The target is the phosphocarrier protein HPr from Bacillota.

Target sequence: MVEFTTTVGFEEGLHARPAAELVKVCQKALADIKIIKDDLEVNPKSILGILTLGAAHGDKIRILVNGSDENDVAKNLKAFFNK

Starting binder sequence: SEVERAAKAALGKFNATLLKNRGKSDETLANAIRGVLKNLSYSVLKAFLKMVVKQFDLTPEEVDVDGVKTAKDAKAELLKGAVVIPKKAAAMDQ

The predicted pose of the binder on its target:
């Protein structure tokens, strides 16, 4: 299992285009993924999950990745949020 | 602002309610959302509605923000949005 924190750097937050891109990145993963903000945990393989997270620019989120490809998935997600 | 902070709190409850009621009927979801809307002022409801439209990328055909002039109007549009969002999300996941 890989766990890390990151900051949402998108001016629009995790809405619209960044949300759609994140879903696609997560849906390619074999690993289970959880994204946590405050008390809310969502499955980022669902667009409803990402949108309801309500993550805005500057928000900190925790990401948990668990599966056979967890290291590659974590690397890709870190790159996605560090653009 | 106090209005913006209250609207953000309402948005948080709205999001949690959508997730909790995933897969349930439109009526069940609408009833749960009515609880979120209770006792909110027009100013808070309108700010909240704008946040919902932005967060879920809703179109004017789905929710009419400009036509909202009362708390009753804002609640009606928020209920429309709540029912549309899971259907829109399901279509996008296809």
């Amino acid at each position: 299992m890989v766990e890390f924190t990151t900051t949402v750097g998108f001016e629009e937050g995790l809405h619209a285009r960044p949300a759609a891109e994140l879903v696609k990145v997560c849906q390619k993963a074999l690993a289970d993924i959880k994204i946590i903000k405050d008390d809310l945990e969502v499955n980022p393989k669902s667009i409803l999950g990402i949108l309801t997270l309500g993550a805005a620019h500057g928000d900190k989120i925790r990401i948990l990745v668990n599966g056979s490809d967890e290291n590659d998935v974590a690397k890709n997600l870190k790159a996605f949020f560090n653009k | 602002s106090e209005v913006e902070r209250a609207a953000k709190a309402a948005l948080g409850k709205f999001n949690a309610t959508l997730l909790k009621n995933r897969g349930k009927s439109d009526e069940t979801l609408a009833n749960a959302i009515r609880g979120v809307l209770k006792n909110l002022s027009y100013s808070v409801l309108k700010a909240f509605l704008k946040m919902v439209v932005k967060q879920f990328d809703l179109t004017p055909e789905e929710v009419d923000v400009d036509g909202v002039k009362t708390a009753k109007d804002a609640k009606a549009e928020l209920l429309k949005g709540a029912v549309v969002i899971p259907k829109k999300a399901a279509a996008m996941d296809q």

All structures and effects described here come from computational prediction, and none has been confirmed by experiment.

The first variant combines A16R, in helix 1 of the binder, with D57R, in a loop. Predicted binding is improved over the starting design. Neither original residue makes a lasting contact with the target. R57 now hydrogen-bonds to the backbone of target E12 and lies against target H15, while R16 only grazes target L40. Elsewhere, binder Q55 trades its contacts with target H15 for a hydrogen bond to the target T52 backbone, binder L19 reaches target L48, and binder D93 loses a hydrogen bond. Arginine's reach plausibly helps, although the two effects cannot be separated. Both substitutions enter the running best.

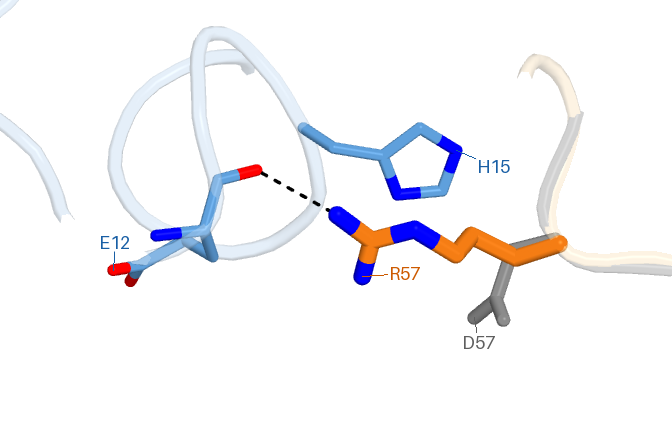
D57R near target E12 and H15, with the old binder laid onto the new pose, the old side chain in gray, the new one in orange and target residues in blue. Each close-up shows one of several predicted models, with close polar atoms joined by dashes; the text counts only contacts that most of the models share.

Q55M, in helix 3, together with R57W scores below the running best. Binder Q55 had hydrogen-bonded to the backbone of target L51 and T52, and R57 to that of target E12. The replacements rest against target H15 and A16, respectively, and make none of these bonds. Exchanging polar contacts for nonpolar ones probably accounts for the decline, and the pair is dropped.

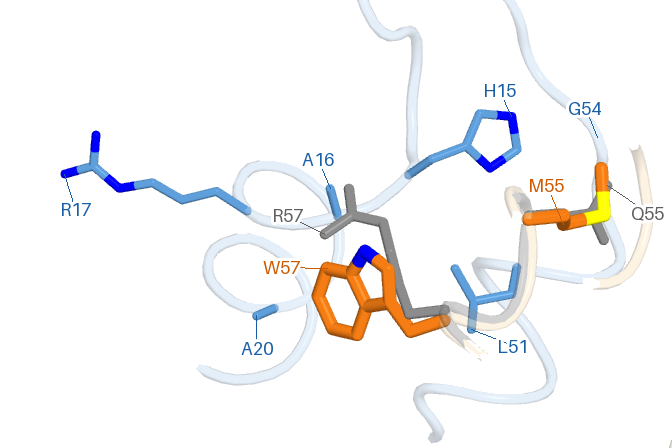
Q55M and R57W near target H15, A16, L51 and G54, with the old binder laid onto the new pose.

For F56L, in helix 3, the predicted effect is strongly negative. The phenylalanine sits against target L51 and T52, whereas the leucine variant cannot be placed on the target with confidence. The ring may help seat this particular design, but there are no reliable new contacts to test that idea. F56 stays.

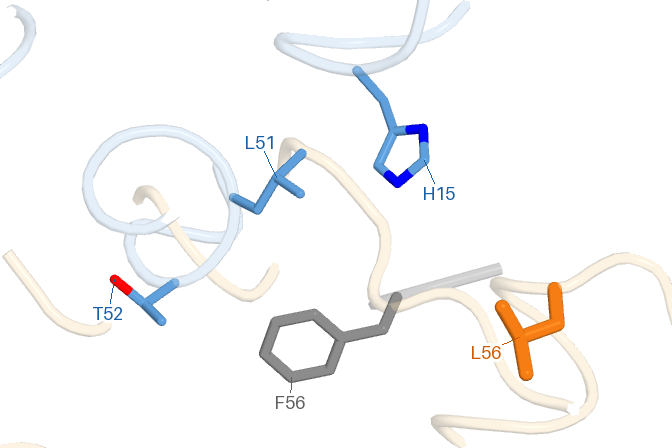
F56L near target H15, L51 and T52, with the variant laid onto the earlier design's pose.

R57Y on its own is computed to be unfavorable. Tyrosine keeps the contact with target H15 and adds one with target A16, but gives up the hydrogen bond to the target E12 backbone. Binder Q55 also shifts from the target T52 backbone toward target H15. As with tryptophan, an aromatic surface seems a poor substitute for arginine's long, flexible hydrogen-bond donor, so R57 is retained.

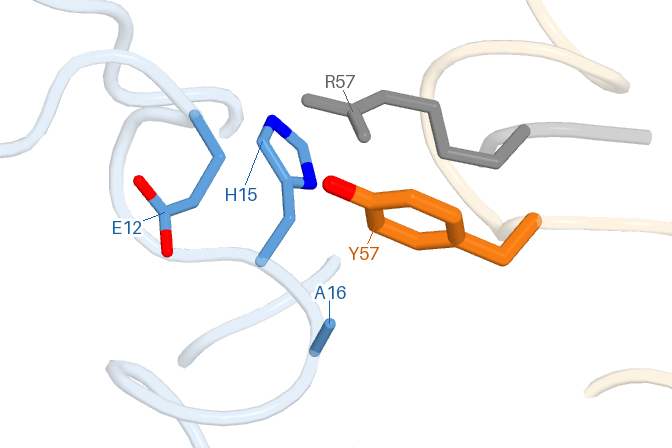
R57Y with target E12, H15 and A16.

The next variant reverses a charge with R22E, in the loop after helix 1, and scores above the running best. Both arginine and glutamate hydrogen-bond to target S46 and lie against target L48, so the contacts do not explain the gain. A carboxylate is a good acceptor for a serine hydroxyl and may simply suit the site better. E22 is carried forward.

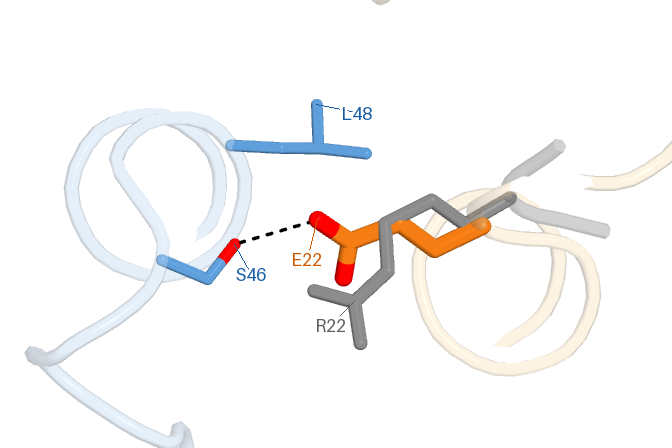
R22E with target S46 and L48.

With Q55Y, predicted binding is sharply reduced. Tyrosine still touches target G54, and its main chain hydrogen-bonds to target H15, but the glutamine's bond to the target T52 backbone disappears. Binder L19 also loses contact with T52. A rigid ring probably cannot reproduce the way the slender amide approaches the target backbone, and Q55 is kept.

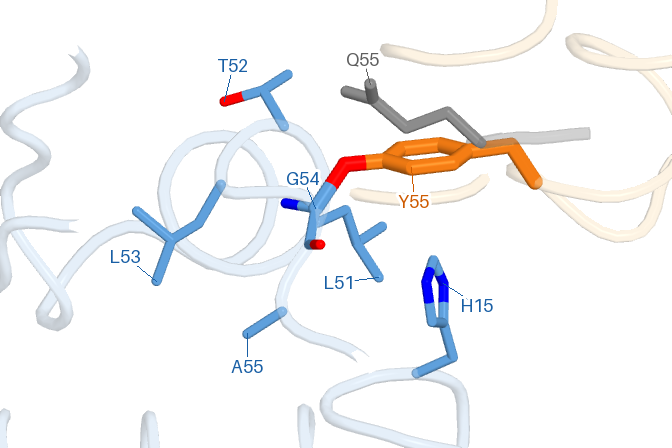
Q55Y with target H15 and the stretch from L51 to A55.

L18W, in helix 1, also scores far below the running best. Leucine touches target T52, but the larger tryptophan finds no stable partner on the target. Binder N15 loses its hydrogen bond to the T52 backbone while gaining contact with target L40, and binder L19 separates from target L48. The indole appears to disturb how the helix sits, and it is not adopted.

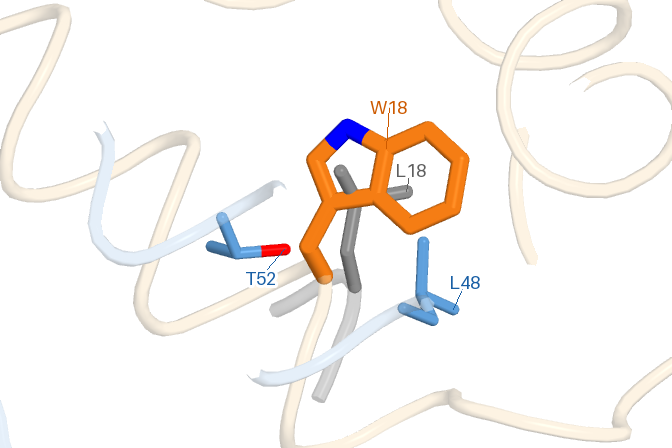
L18W with target L48 and T52.

D93E, in helix 4, leaves predicted binding essentially unchanged. The longer acid remains against target I47 and reaches target Q27 to form a hydrogen bond. Such a bond may add little when both partners could bond to water instead. The running best keeps D93.

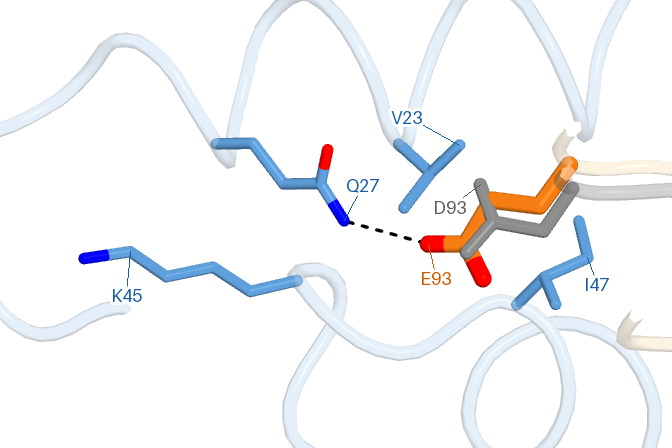
D93E with target V23, Q27, K45 and I47.

The predicted effect of N15K, in helix 1, is positive. Asparagine touches target T52 and hydrogen-bonds to its backbone. Lysine loses that bond but spans both T52 and target L40, while binder L18 draws back from T52. The hydrocarbon stem of lysine likely covers this partly nonpolar patch better than a short amide can. K15 joins the running best.

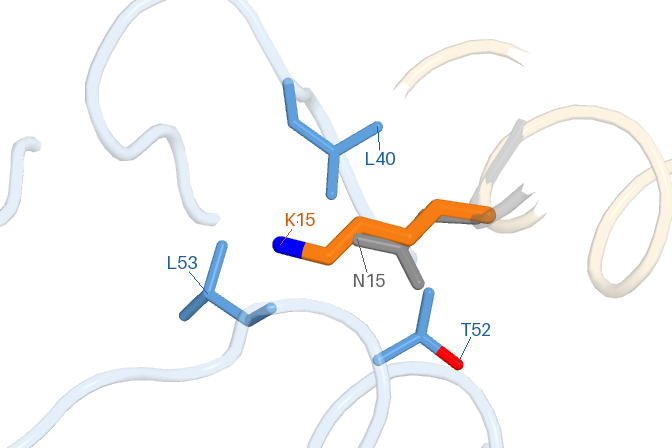
N15K with target L40, T52 and L53.

F56Y scores about level with the running best. Phenylalanine in this design contacts target T52. Tyrosine preserves that contact, adds one with target L51 and hydrogen-bonds to T52. The cost of removing water from the hydroxyl may offset what it gains, and the substitution is not carried forward.

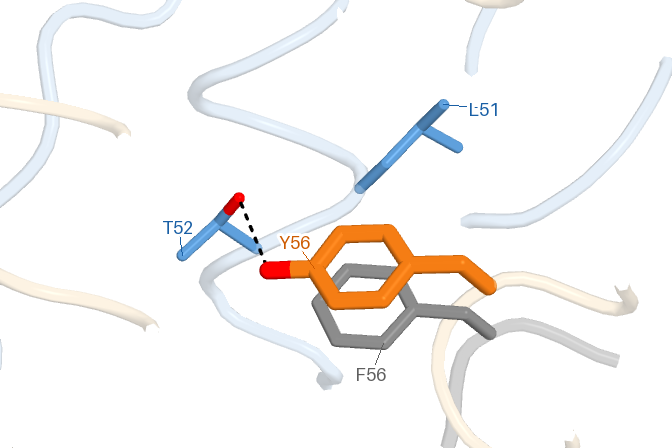
F56Y with target L51 and T52.

Pairing L19F in helix 1 with A90S in helix 4 is computed to be highly unfavorable. Binder L19 bridges target L48 and T52, whereas phenylalanine leaves both and meets target G49. Position 90 only brushes target I47, whether as alanine or serine. Binder K15 gains a hydrogen bond to the target T52 backbone, to no net benefit. The lost leucine fit is the likelier cause, although this variant does not isolate it. Neither substitution is kept.

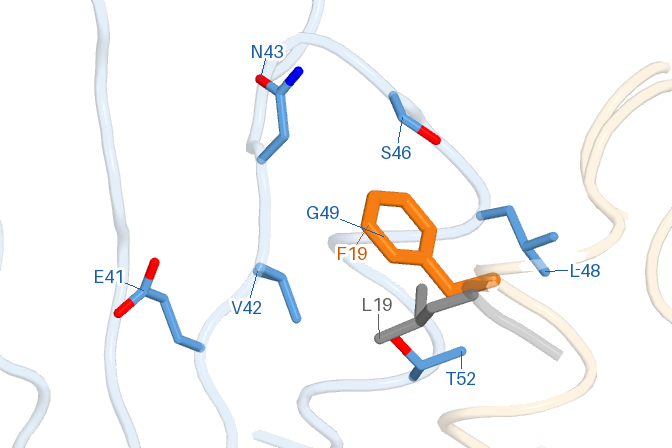
L19F with target V42, S46, L48, G49 and T52.

A variant carrying L18F and D93Y scores below the running best. Phenylalanine makes a firmer contact with target L48 than the leucine did. Tyrosine keeps target I47, adds target V23 and hydrogen-bonds to target Q27. However, binder R57 loses its bond to the target E12 backbone, binder A89 leaves target I47, and binder M92 leaves target A16. The added bulk may win local contacts by shifting the binder away from established ones. Both substitutions are set aside.

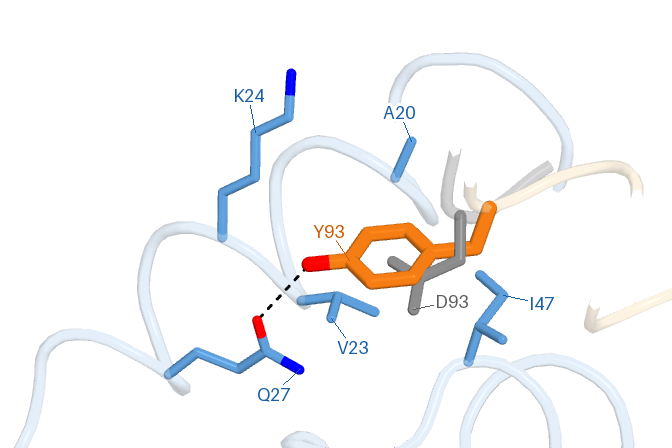
D93Y with target A20, V23, K24, Q27 and I47.

L19T alone has a large negative predicted effect. Threonine still touches target T52 but no longer reaches target L48, and binder K15 again gains a bond to the T52 backbone without making up the loss. Both replacements for L19 thus forfeit target L48, which suggests that the site needs leucine's length and nonpolar, branched tip. L19 remains.

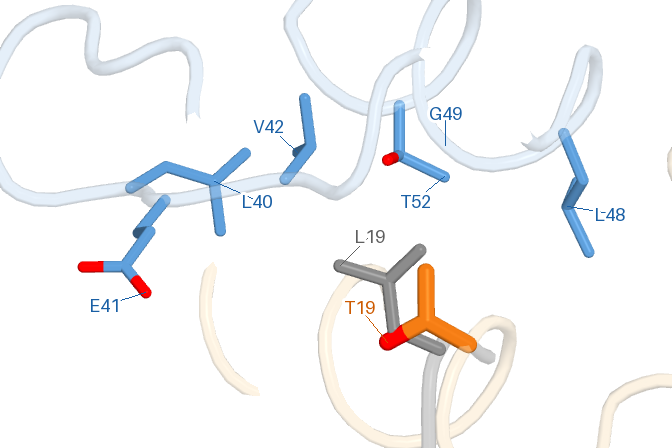
L19T with target L40, L48, G49 and T52.

F56L is now tried in a binder that has acquired E22 and K15, and predicted binding is improved. Leucine contacts target T52, as the phenylalanine does. Binder K15 gains a hydrogen bond to the target L53 backbone, though it also approaches the like charge of target K37, and binder Q55 loses its bonds to the backbone of target L51 and T52. These mixed changes do not clearly explain the gain. Since the same substitution was strongly unfavorable earlier, E22 and K15 may supply anchoring that makes the ring dispensable. L56 enters the running best.

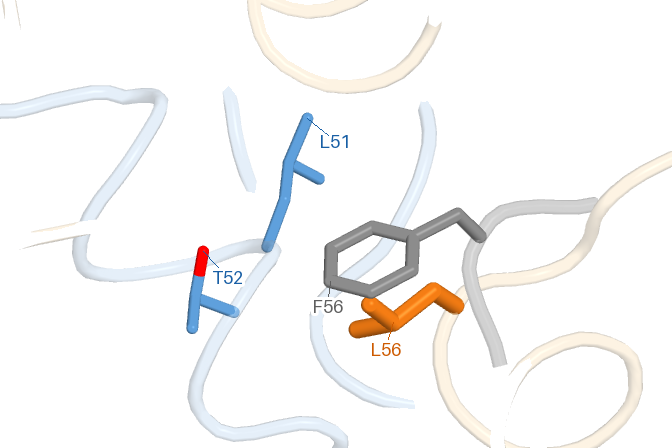
F56L with target L51 and T52.

F48L, in helix 3 of the binder, is computed to be roughly neutral. Neither side chain makes a lasting contact with the target, so exchanging one hydrophobic residue for another here would be expected to matter little to the interface. The binder keeps F48.

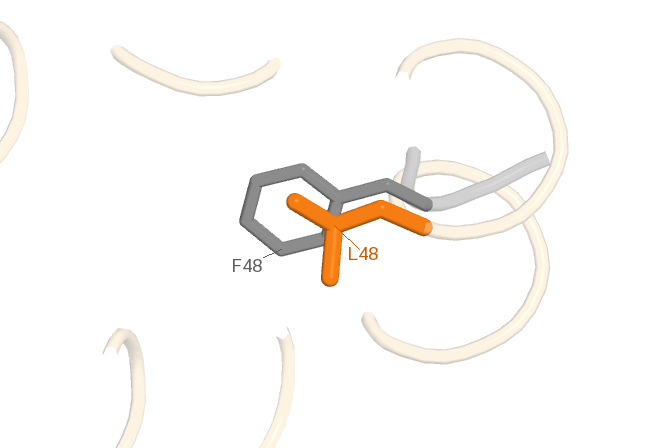
F48L in the binder, with no target residue close enough to be drawn.

E22L sharply reduces predicted binding. Leucine retains the contact with target L48 but cannot hydrogen-bond to target S46. Arginine and glutamate both make that bond, so a polar partner for the serine appears to be important, and nonpolar contact alone does not replace it. E22 is retained.

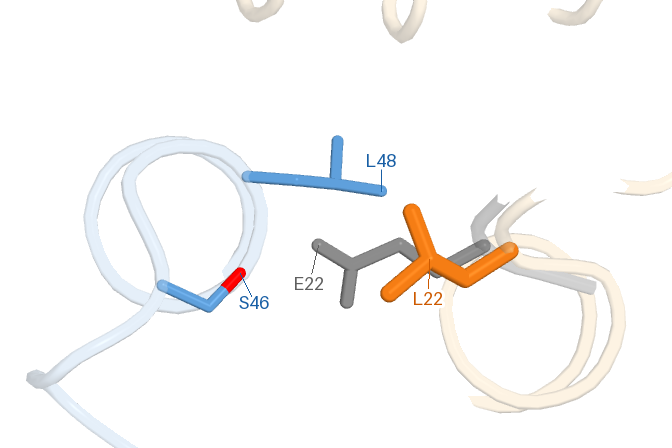
E22L with target S46 and L48.

R57Q combined with A89V, in helix 4, scores far below the running best. Glutamine preserves the hydrogen bond to the target E12 backbone and the contact with target H15. Valine, like alanine, sits against target I47 and L48. The only contact lost is between binder D93 and target I47, which hardly explains so large a drop. Valine may crowd a close-fitting site, or arginine's charge may matter, but the two possibilities cannot be distinguished. The running best is unaltered.

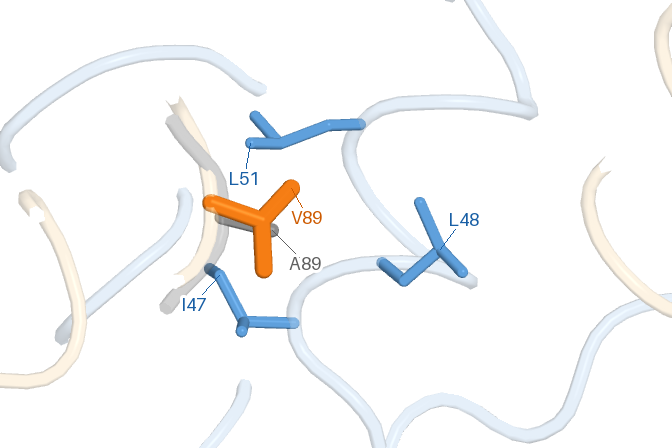
A89V with target I47, L48 and L51.

For G12L, in helix 1, together with D93S, the predicted effect is positive. Glycine makes no lasting target contact, whereas leucine lies against target D39 and L40. Binder R16 now hydrogen-bonds to the target D39 backbone, and binder K15 to the target T52 backbone. Serine at position 93 barely reaches target I47, which the aspartate touched. Extending the helix 1 surface is the more plausible source of the gain, though the serine may contribute. Both substitutions are kept.

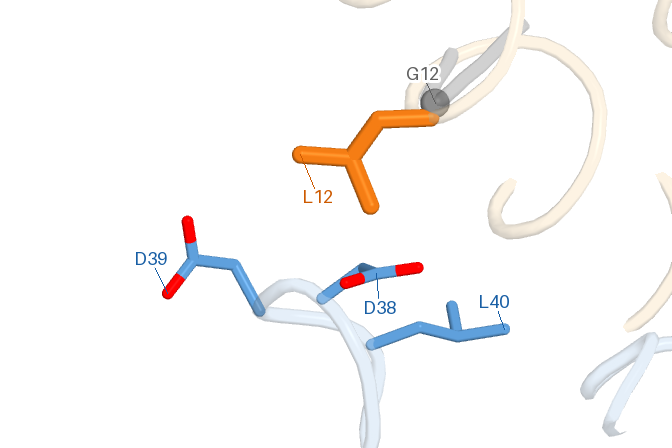
G12L with target D38, D39 and L40.

This variant is the best design overall. It carries G12L, N15K, A16R, R22E, F56L, D57R and D93S, scores far above the starting design and has a confidently predicted interface.

Final binder sequence: SEVERAAKAALLKFKRTLLKNEGKSDETLANAIRGVLKNLSYSVLKAFLKMVVKQLRLTPEEVDVDGVKTAKDAKAELLKGAVVIPKKAAAMSQ

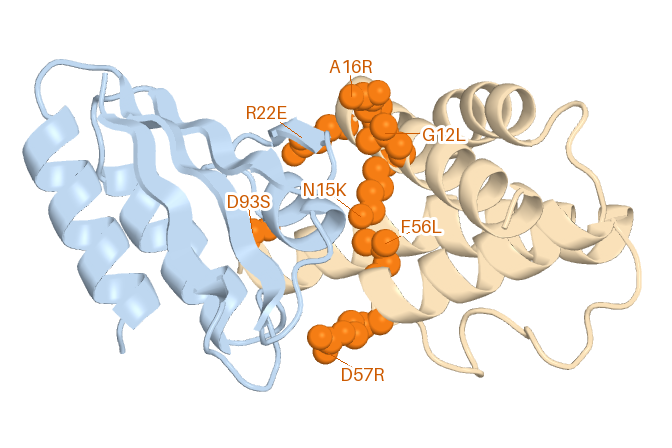
The whole final complex, with the target in pale blue, the binder in pale orange and the side chains that differ from the start as orange spheres.

Against HPr, the predictions favor a binder that covers the largely nonpolar surface formed by target L40, I47, L48, L51 and T52 with well-fitted aliphatic groups. Leucine at binder position 19 is central, contacting target L40, L48 and T52. Binder L12 and the stem of K15 extend the coverage around target L40, while binder A89 and M92 meet target I47 from helix 4. Position 56 suits a hydrophobic residue against target T52, with leucine preferred only in the later design containing K15 and E22.

Around this surface, the predictions favor polar side chains that can reach a serine hydroxyl or the target backbone. Binder E22 pairs with target S46, R57 with the backbone of target E12, R16 with that of target D39, and K15 with that of target T52 and L53. Glutamine is the best residue tried at position 55, even though its bonds vary between designs. Binder positions 48 and 93 tolerate conservative changes.

The predictions argue against aromatic bulk at binder positions 18, 19, 55 and 57, a short polar residue at 19, and a nonpolar residue at 22. A89 and R57 are best left in place, since changing them together is strongly unfavorable. An added contact helps only if the rest of the interface accommodates it, and a substitution that scores poorly in one design can score well after other positions have changed.